# Designing a nanobody against a bacterial abasic site processing protein

The target is a bacterial abasic site processing protein: MCGRFTRSTSAETIASVFGVATSQLTPRFNIAPTQTVATILQSPSAPPQLQSLQWGLIPSWAKDPAIGSKLINARAETVNEKPSFRSPFRHRRCLILADGFYEWQQIEGSRKKQPYFMSLQDDRPFAFAGLYDRWQSPEGETLETCTIITTTANELLDPIHERMPVILAPEDYALWLDPDFGNTKDPAAWSKLQSLLDPYPAAQMKAYPVSTTVNSPKNDTPECKQPIGVRDSE

The starting nanobody, numbered sequentially rather than by an antibody scheme: EVKLVESGGGLVQPGGSLRLSCAASGSLSALLDVGWYRQTPGKQRDLVADIIGEEYLYYGDSVKGRFTISRDNTKNTVYLQMNSLKPEDTAVYYCYGDENNWREYWGQGTQVTVSS

Folding the sequences together gives this model.
Amino acid sequence: MCGRFTRSTSAETIASVFGVATSQLTPRFNIAPTQTVATILQSPSAPPQLQSLQWGLIPSWAKDPAIGSKLINARAETVNEKPSFRSPFRHRRCLILADGFYEWQQIEGSRKKQPYFMSLQDDRPFAFAGLYDRWQSPEGETLETCTIITTTANELLDPIHERMPVILAPEDYALWLDPDFGNTKDPAAWSKLQSLLDPYPAAQMKAYPVSTTVNSPKNDTPECKQPIGVRDSE
Amino acid sequence: EVKLVESGGGLVQPGGSLRLSCAASGSLSALLDVGWYRQTPGKQRDLVADIIGEEYLYYGDSVKGRFTISRDNTKNTVYLQMNSLKPEDTAVYYCYGDENNWREYWGQGTQVTVSS
């Protein structure tokens, strides 16, 4: 399950890479569920825009918003079927901005897990394929929330964890964001969107073990992504 | 780890009723979703009904008003009450569970046949 990631790249670099105005992004080294995350989404007849959304999708039909803490990931294999994700998949897609993520490797015969940090070979920022929804409380409060789509692990991650987040290729961002593309009853459009959700090529990624500093979401420091070979802080 | 076992399928005349049961070997309350899919030969499976979280009920359009899904956590069982059955309801019905979109669990299926 993808439950931790980084967005530590400067606001200027993010603006350049994604072509959006970014003025108030601070570096993050240990982004956890229920926190606000940087996204790009597109409304009909408008350009893509940076928006902050809460991580943990609250479906528009939910009576209790607490369900959102359980909807931090959506499986690519069923995303067009599940009631929580079907409508967002077809109509409300987003980019979730990141530059790396963590997964915990189960150590055979132990209760302890080894955290690993994964990023692109060149450390550039990238986007997870995301879905979002809007929920209104009975009192009229609107919450905009998102989830990360996951897929099967590539050969780099397979020894670490069985699932990985979907990382979109930059040439696919425009199609993924287009609010009108999946808004037809044509299954071919949905199949095209689905085809974007394959595991990212392992040869373009890297992974290394990190200390257990990242285990507490309160630790939002560069130490979280520091390779092991430095003194273990806890 | 959860195992799901369906029962209650069979042959019924149009307009009749059946009640499907799905017994879970692990804790049913550990699952975010529990529900029922169905599949006819040569077609993709179809989501029939789903209980999301503790209280939210979903029904596919073709079964809304005729089918009722429920769960009993004390008996670790999910039920599908199927009323006013039609020939197009003929399918293999699968019990389904999902652990926070992490791991899916599927039963082996039970055949429902609606024929005069």

All structures and binding effects described here are computational predictions, not measurements.

## 1. D33N/Y56T/N101D

Say we engineer D33N/Y56T/N101D into the binder. Is a gain, a loss or no real change in binding predicted? A large loss.

In the parent sequence, the best design so far, D33 forms a salt bridge with target K82 and Y56 packs on target W61. N101 touches target F85 and hydrogen-bonds to the backbone of target N73. The mutant has no reliable pose, so the lost charge, lost ring and added charge cannot be judged separately.

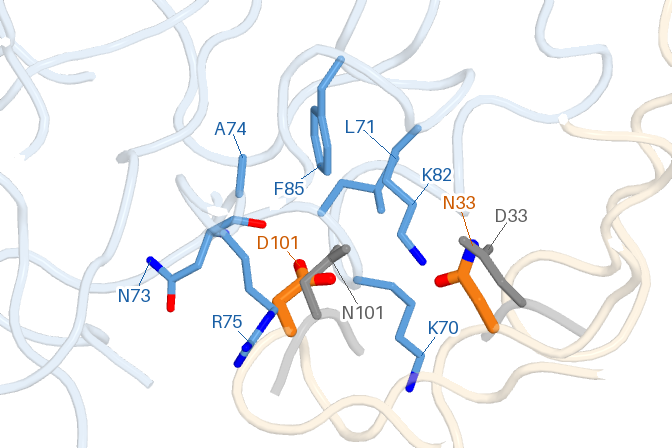
N101D and D33N near target N73, K82 and F85, with old side chains gray, new ones orange and target residues blue. These views use one predicted model apiece and draw its polar contacts as dashes; the text counts only contacts that most of the models share.

## 2. D33S/Y56E

Is predicted binding enhanced by D33S/Y56E? No, it is diminished.

Serine cannot keep the salt bridge to target K82, and glutamate is a poor partner for the ring of target W61. Either could matter, but the placement is too uncertain to tell.

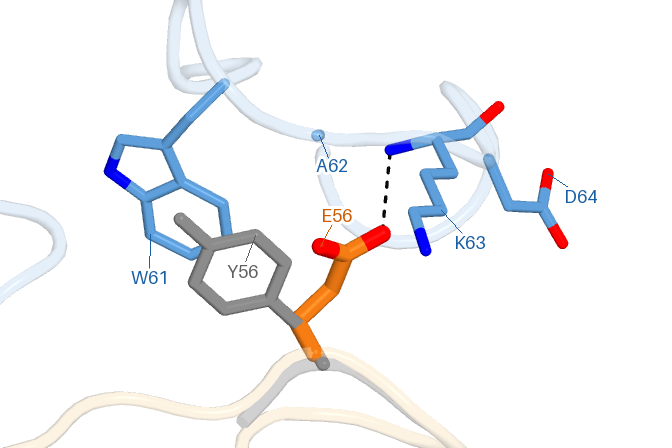
Y56E beside target W61, K63 and D64.

## 3. E104L

Good or bad for predicted binding: E104L? Very good, and this mutant becomes the parent sequence.

CDR3 residue 104 gives up its salt bridge with target R75 but still packs against that arginine, whose hydrocarbon stem suits leucine. W102 leaves target M1, while the framework joins in: Y37 packs on target E81, and R45 forms a salt bridge with it and a hydrogen bond to the backbone of target E77. The benefit may come largely from this reseating.

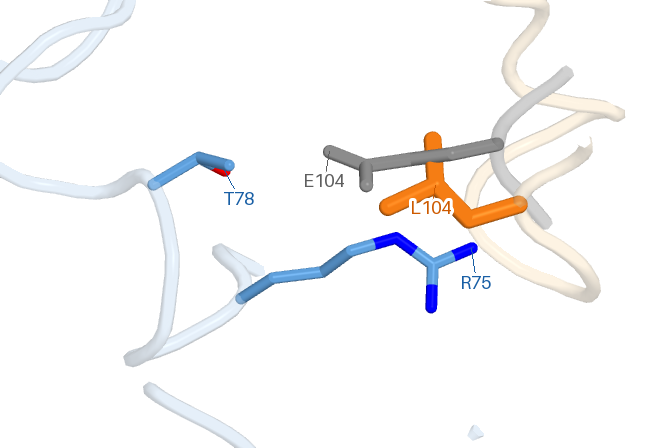
E104L beside target R75 and T78.

## 4. Y58S/D98Q/N101Q

Is the predicted effect of Y58S/D98Q/N101Q increased, decreased or unchanged binding? Sharply decreased.

The parent's Y58 rests on target P83 and R86 and hydrogen-bonds to the latter. D98 pairs with target R75, and N101 bonds to the backbone of target K70. The mutant removes a ring and a charge and lengthens an amide, and no dependable pose emerges to show which matters.

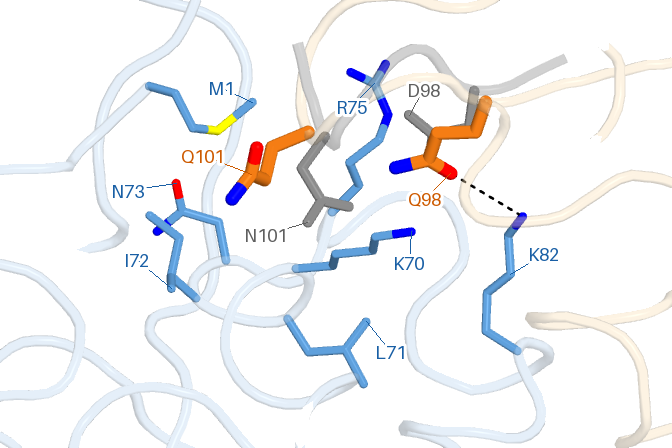
N101Q and D98Q near target K70, R75 and K82.

## 5. L32V/L57I/R103G

Imagine a binder that differs from the parent sequence only by L32V/L57I/R103G. How does its predicted affinity compare? It is roughly unchanged, so the parent stays.

Valine still packs on target K70, and position 57 has no lasting contact either way. Glycine gives up the salt bridge to target E162 and only grazes target R75. Y37 leaves target E81, but D33 packs on target K82 and N100 gains hydrogen bonds to target K70 and R75, which may compensate.

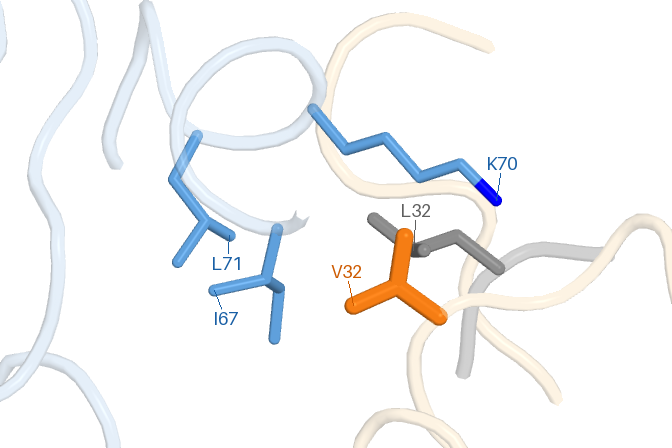
L32V near target I67, K70 and L71.

## 6. E55D

Say we introduce E55D. Should we expect a gain, a loss or no real change? A predicted loss.

E55, in CDR2, has no persistent contact, whereas the shorter aspartate lies near target D64. Repulsion in this pose may explain why neighboring Y56 loses its contacts with target D64 and I67. Y37 also leaves target E81.

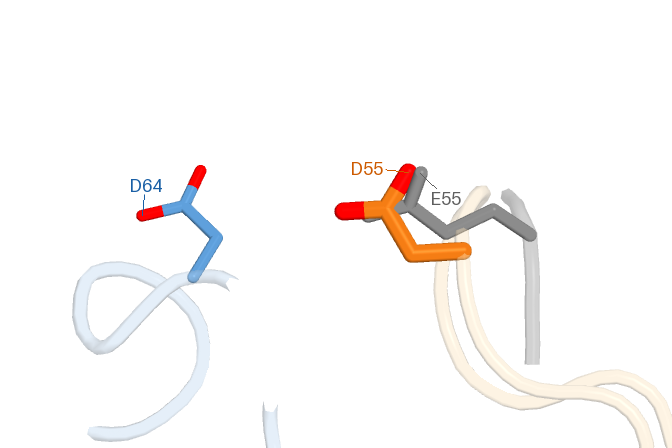
E55D beside target D64.

## 7. L32V/R103K/L104E

Does L32V/R103K/L104E enhance predicted binding? No, it weakens it.

V32 packs on target K70 and L71, while K103 fails to keep the salt bridge to target E162. E104 regains its bridge to target R75, but R45 loses target E77 and E81. This partly reverses mutant 3, suggesting that the framework contacts are worth more than the restored charge pair.

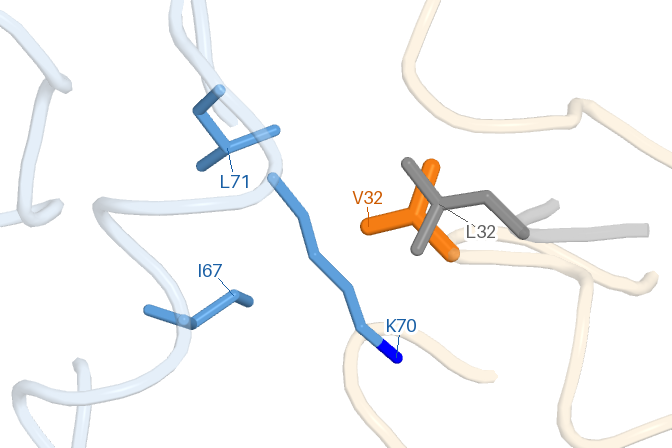
L32V near target I67, K70 and L71.

## 8. L32P

Is L32P predicted to be good or bad for binding? Very bad.

L32 packs on target K70 in the parent, and the mutant cannot be placed with confidence. Since valine keeps that contact, the likelier problem is proline's constrained backbone distorting CDR1.

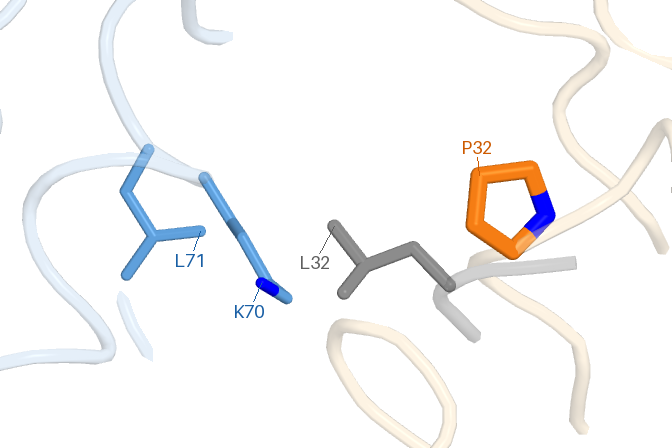
L32P beside target K70 and L71.

## 9. W102E/R103K/L104E

Classify predicted binding after W102E/R103K/L104E: increased, decreased or unchanged? Decreased.

W102 packs on target H161. Its replacement contacts target M1 instead and brings a negative charge close to target E162, which K103 does not engage. E104 again pairs with target R75, while Y37 loses target E81 and R45 loses target E77. Both repulsion and poorer seating may contribute.

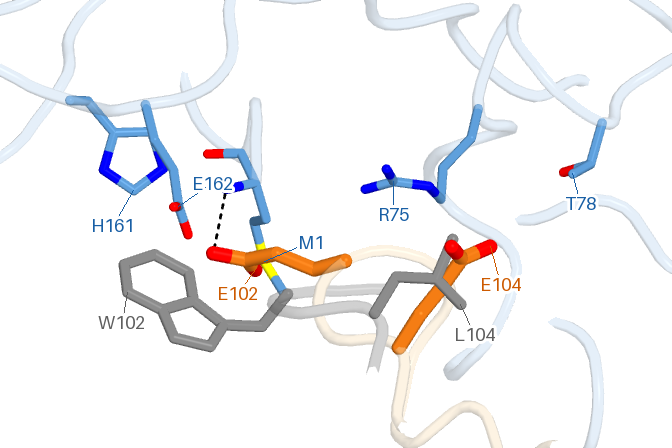
W102E and L104E near target M1, R75, H161 and E162.

## 10. R103T

Imagine changing only R103T. How does predicted affinity compare with the parent's? It is much lower.

R103 forms a salt bridge with target E162 and a backbone hydrogen bond to target R75. Mutant 5 loses these at little net cost, so they hardly explain why this mutant has no credible pose. Threonine's branched side chain may disfavor the loop's shape.

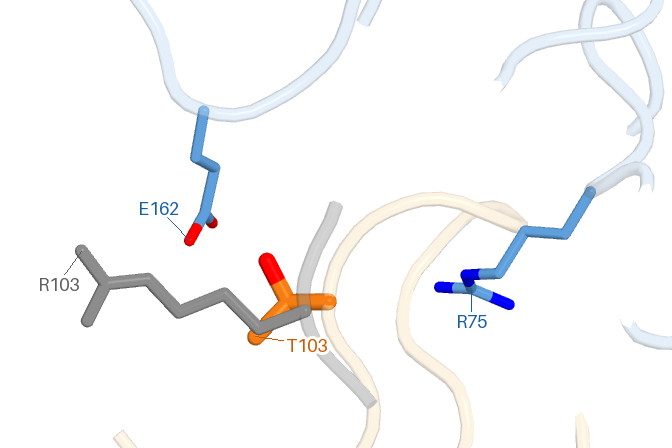
R103T near target R75 and E162.

## 11. L32V/I52V/R103G

Say we build in L32V/I52V/R103G. Is the prediction a gain, a loss or no real change? A gain, and all three substitutions carry forward.

V32 keeps target K70, V52 keeps target W61 and P83, and G103 drops the bridge to target E162. D50 now packs on target P83 and N100 engages target K70 and L71, although Y56 and Y58 lose some contacts. This mutant differs from mutant 5 only in having I52V instead of L57I, hinting that a smaller residue at 52 fits better.

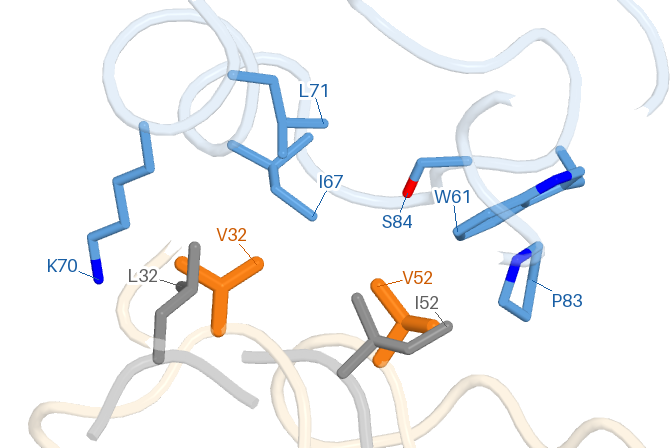
I52V and L32V near target W61, K70 and P83.

## 12. V32G/E55R/L104D

Is binding predicted to improve with V32G/E55R/L104D? No, it is greatly diminished.

Glycine removes the side chain that packs on target K70. E55 now pairs with target K63, which arginine would repel, and aspartate replaces the nonpolar contact with target R75. Without a trustworthy pose, all three remain suspects.

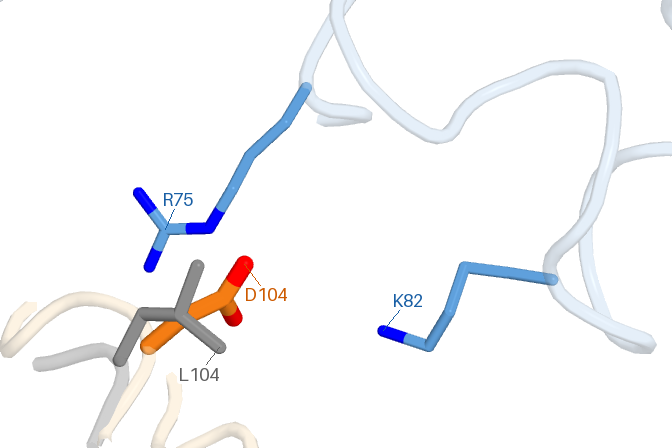
L104D overlaid on the parent's pose, near target R75 and K82.

## 13. V52F/D98G/L104I

Good or bad for modelled binding: V52F/D98G/L104I? Very bad.

Phenylalanine may crowd the space valine fills against target W61 and P83. Glycine removes D98's salt bridges to target R75 and K82, and isoleucine reshapes the side chain facing R75. No firm pose is found, so these explanations are tentative.

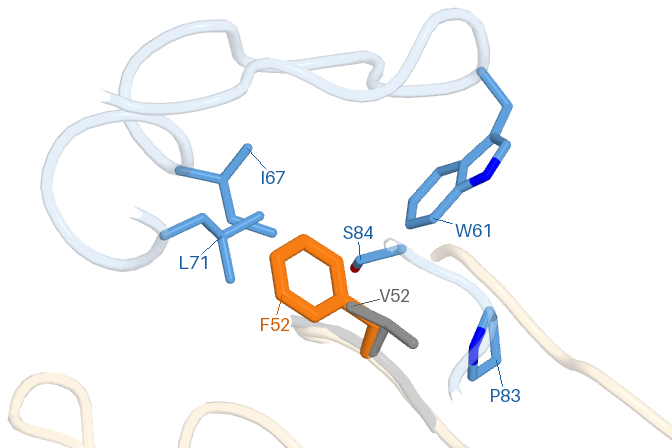
V52F overlaid on the parent's pose, near target W61 and P83.

## 14. E55D/Y96F

Does E55D/Y96F leave predicted binding increased, decreased or unchanged? Increased, making this the new parent sequence.

D55 keeps the salt bridge to target K63, F96 packs on target K82 without needing tyrosine's hydroxyl, and Y58 regains its hydrogen bond to target R86. In mutant 6, the same aspartate sits near target D64, so its effect appears to depend on context. Neither substitution can be credited alone.

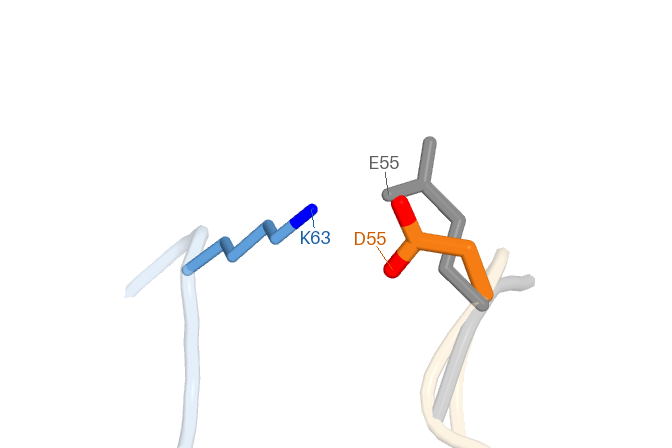
E55D beside target K63.

## 15. N100T

Imagine the parent sequence with only N100T. How does its expected affinity compare? It is about the same, and the substitution is not kept.

Threonine loses N100's hydrogen bonds to target K70, N73 and R75 but still packs on target L71 and F85. Packing may therefore matter more here than hydrogen bonding.

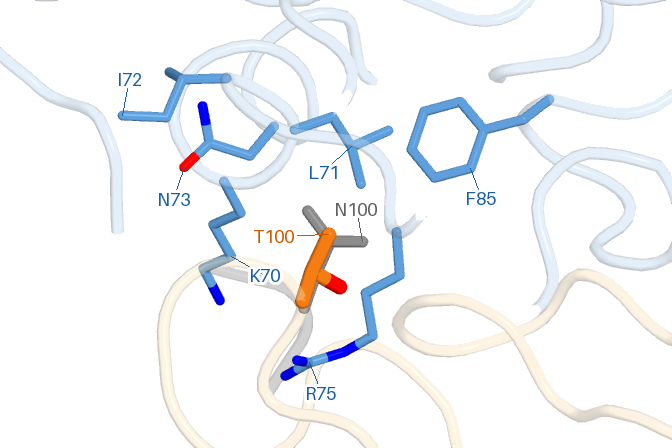
N100T near target K70, L71, N73, R75 and F85.

## 16. V52L/Y58S

Say we make V52L/Y58S. Is a gain, a loss or no real change predicted? A large loss.

Leucine changes the shape facing target W61 and P83, while serine removes the ring on P83 and is too short to reach target R86 as tyrosine does. The pose is unresolved. Y58S also appears in mutant 4, which casts suspicion on it without isolating it.

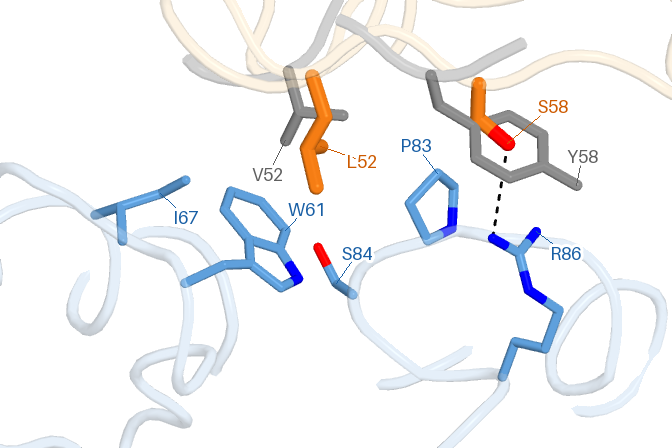
V52L and Y58S near target W61, P83 and R86.

## 17. N100G/L104E

Is predicted binding enhanced by N100G/L104E? No, it is diminished.

Glycine keeps a backbone hydrogen bond to target R75 but loses the packing on target L71 and F85 that threonine preserves. E104 forms salt bridges with target R75 and K82, yet Y37 and R45 lose their hold on target E77 and E81. Once more, glutamate at 104 accompanies fewer framework contacts.

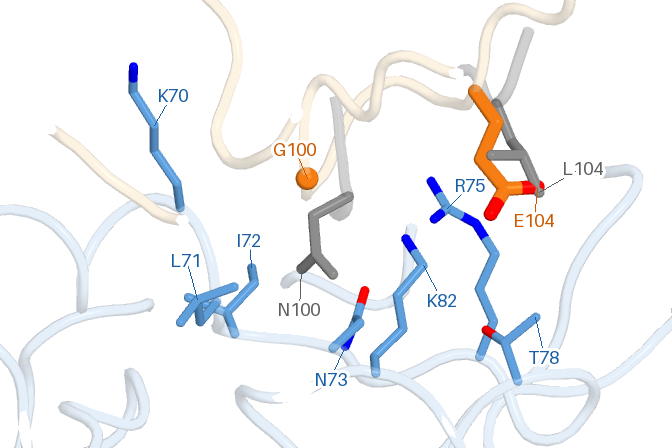
N100G and L104E near target L71, R75 and K82.

## What the target wants from a binder

The best design is mutant 14, which carries L32V/I52V/E55D/Y96F/R103G/E104L. It has a confidently modelled interface and is predicted to bind far better than the starting nanobody.

Its sequence is: EVKLVESGGGLVQPGGSLRLSCAASGSLSALVDVGWYRQTPGKQRDLVADIVGEDYLYYGDSVKGRFTISRDNTKNTVYLQMNSLKPEDTAVYYCFGDENNWGLYWGQGTQVTVSS

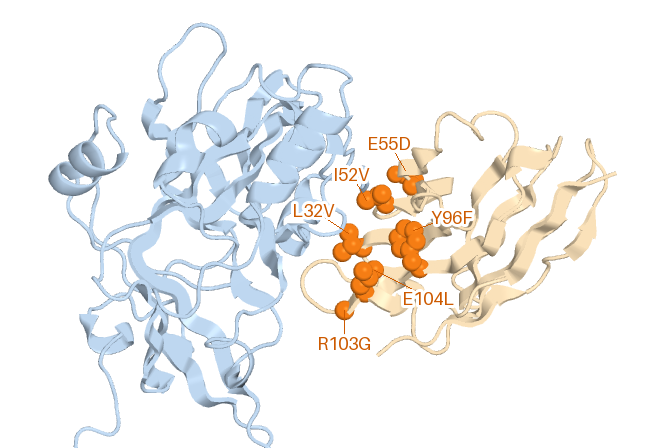
The final complex, with the target pale blue, the binder pale orange and side chains that differ from the start as orange spheres.

The predictions favor leucine at binder position 104, against target R75, with framework Y37 and R45 engaging target E81 and E77. This is the clearest single improvement. They also favor compact nonpolar residues at 32 and 52, facing target K70 and the W61/P83 surface respectively, and a side chain at 100 that packs on target L71 and F85.

The best models keep aromatic rings at binder positions 56, 58 and 96, against target W61, P83 and K82 respectively. They also keep acidic partners for the target's positive charges: D33 for K82, D55 for K63, and D98 for R75 and K82. Support for these comes mostly from combined substitutions. CDR3 residues 100 to 103 supply hydrogen bonds involving the backbone, and glycine is accommodated at 103.

The predictions disfavor proline at binder position 32 and threonine at 103. Less certainly, they disfavor enlarging V52, shrinking Y58, returning an acid to 104, and placing negative charge close to target D64 or E162. An extra salt bridge appears to help little when it costs the binder its fit elsewhere.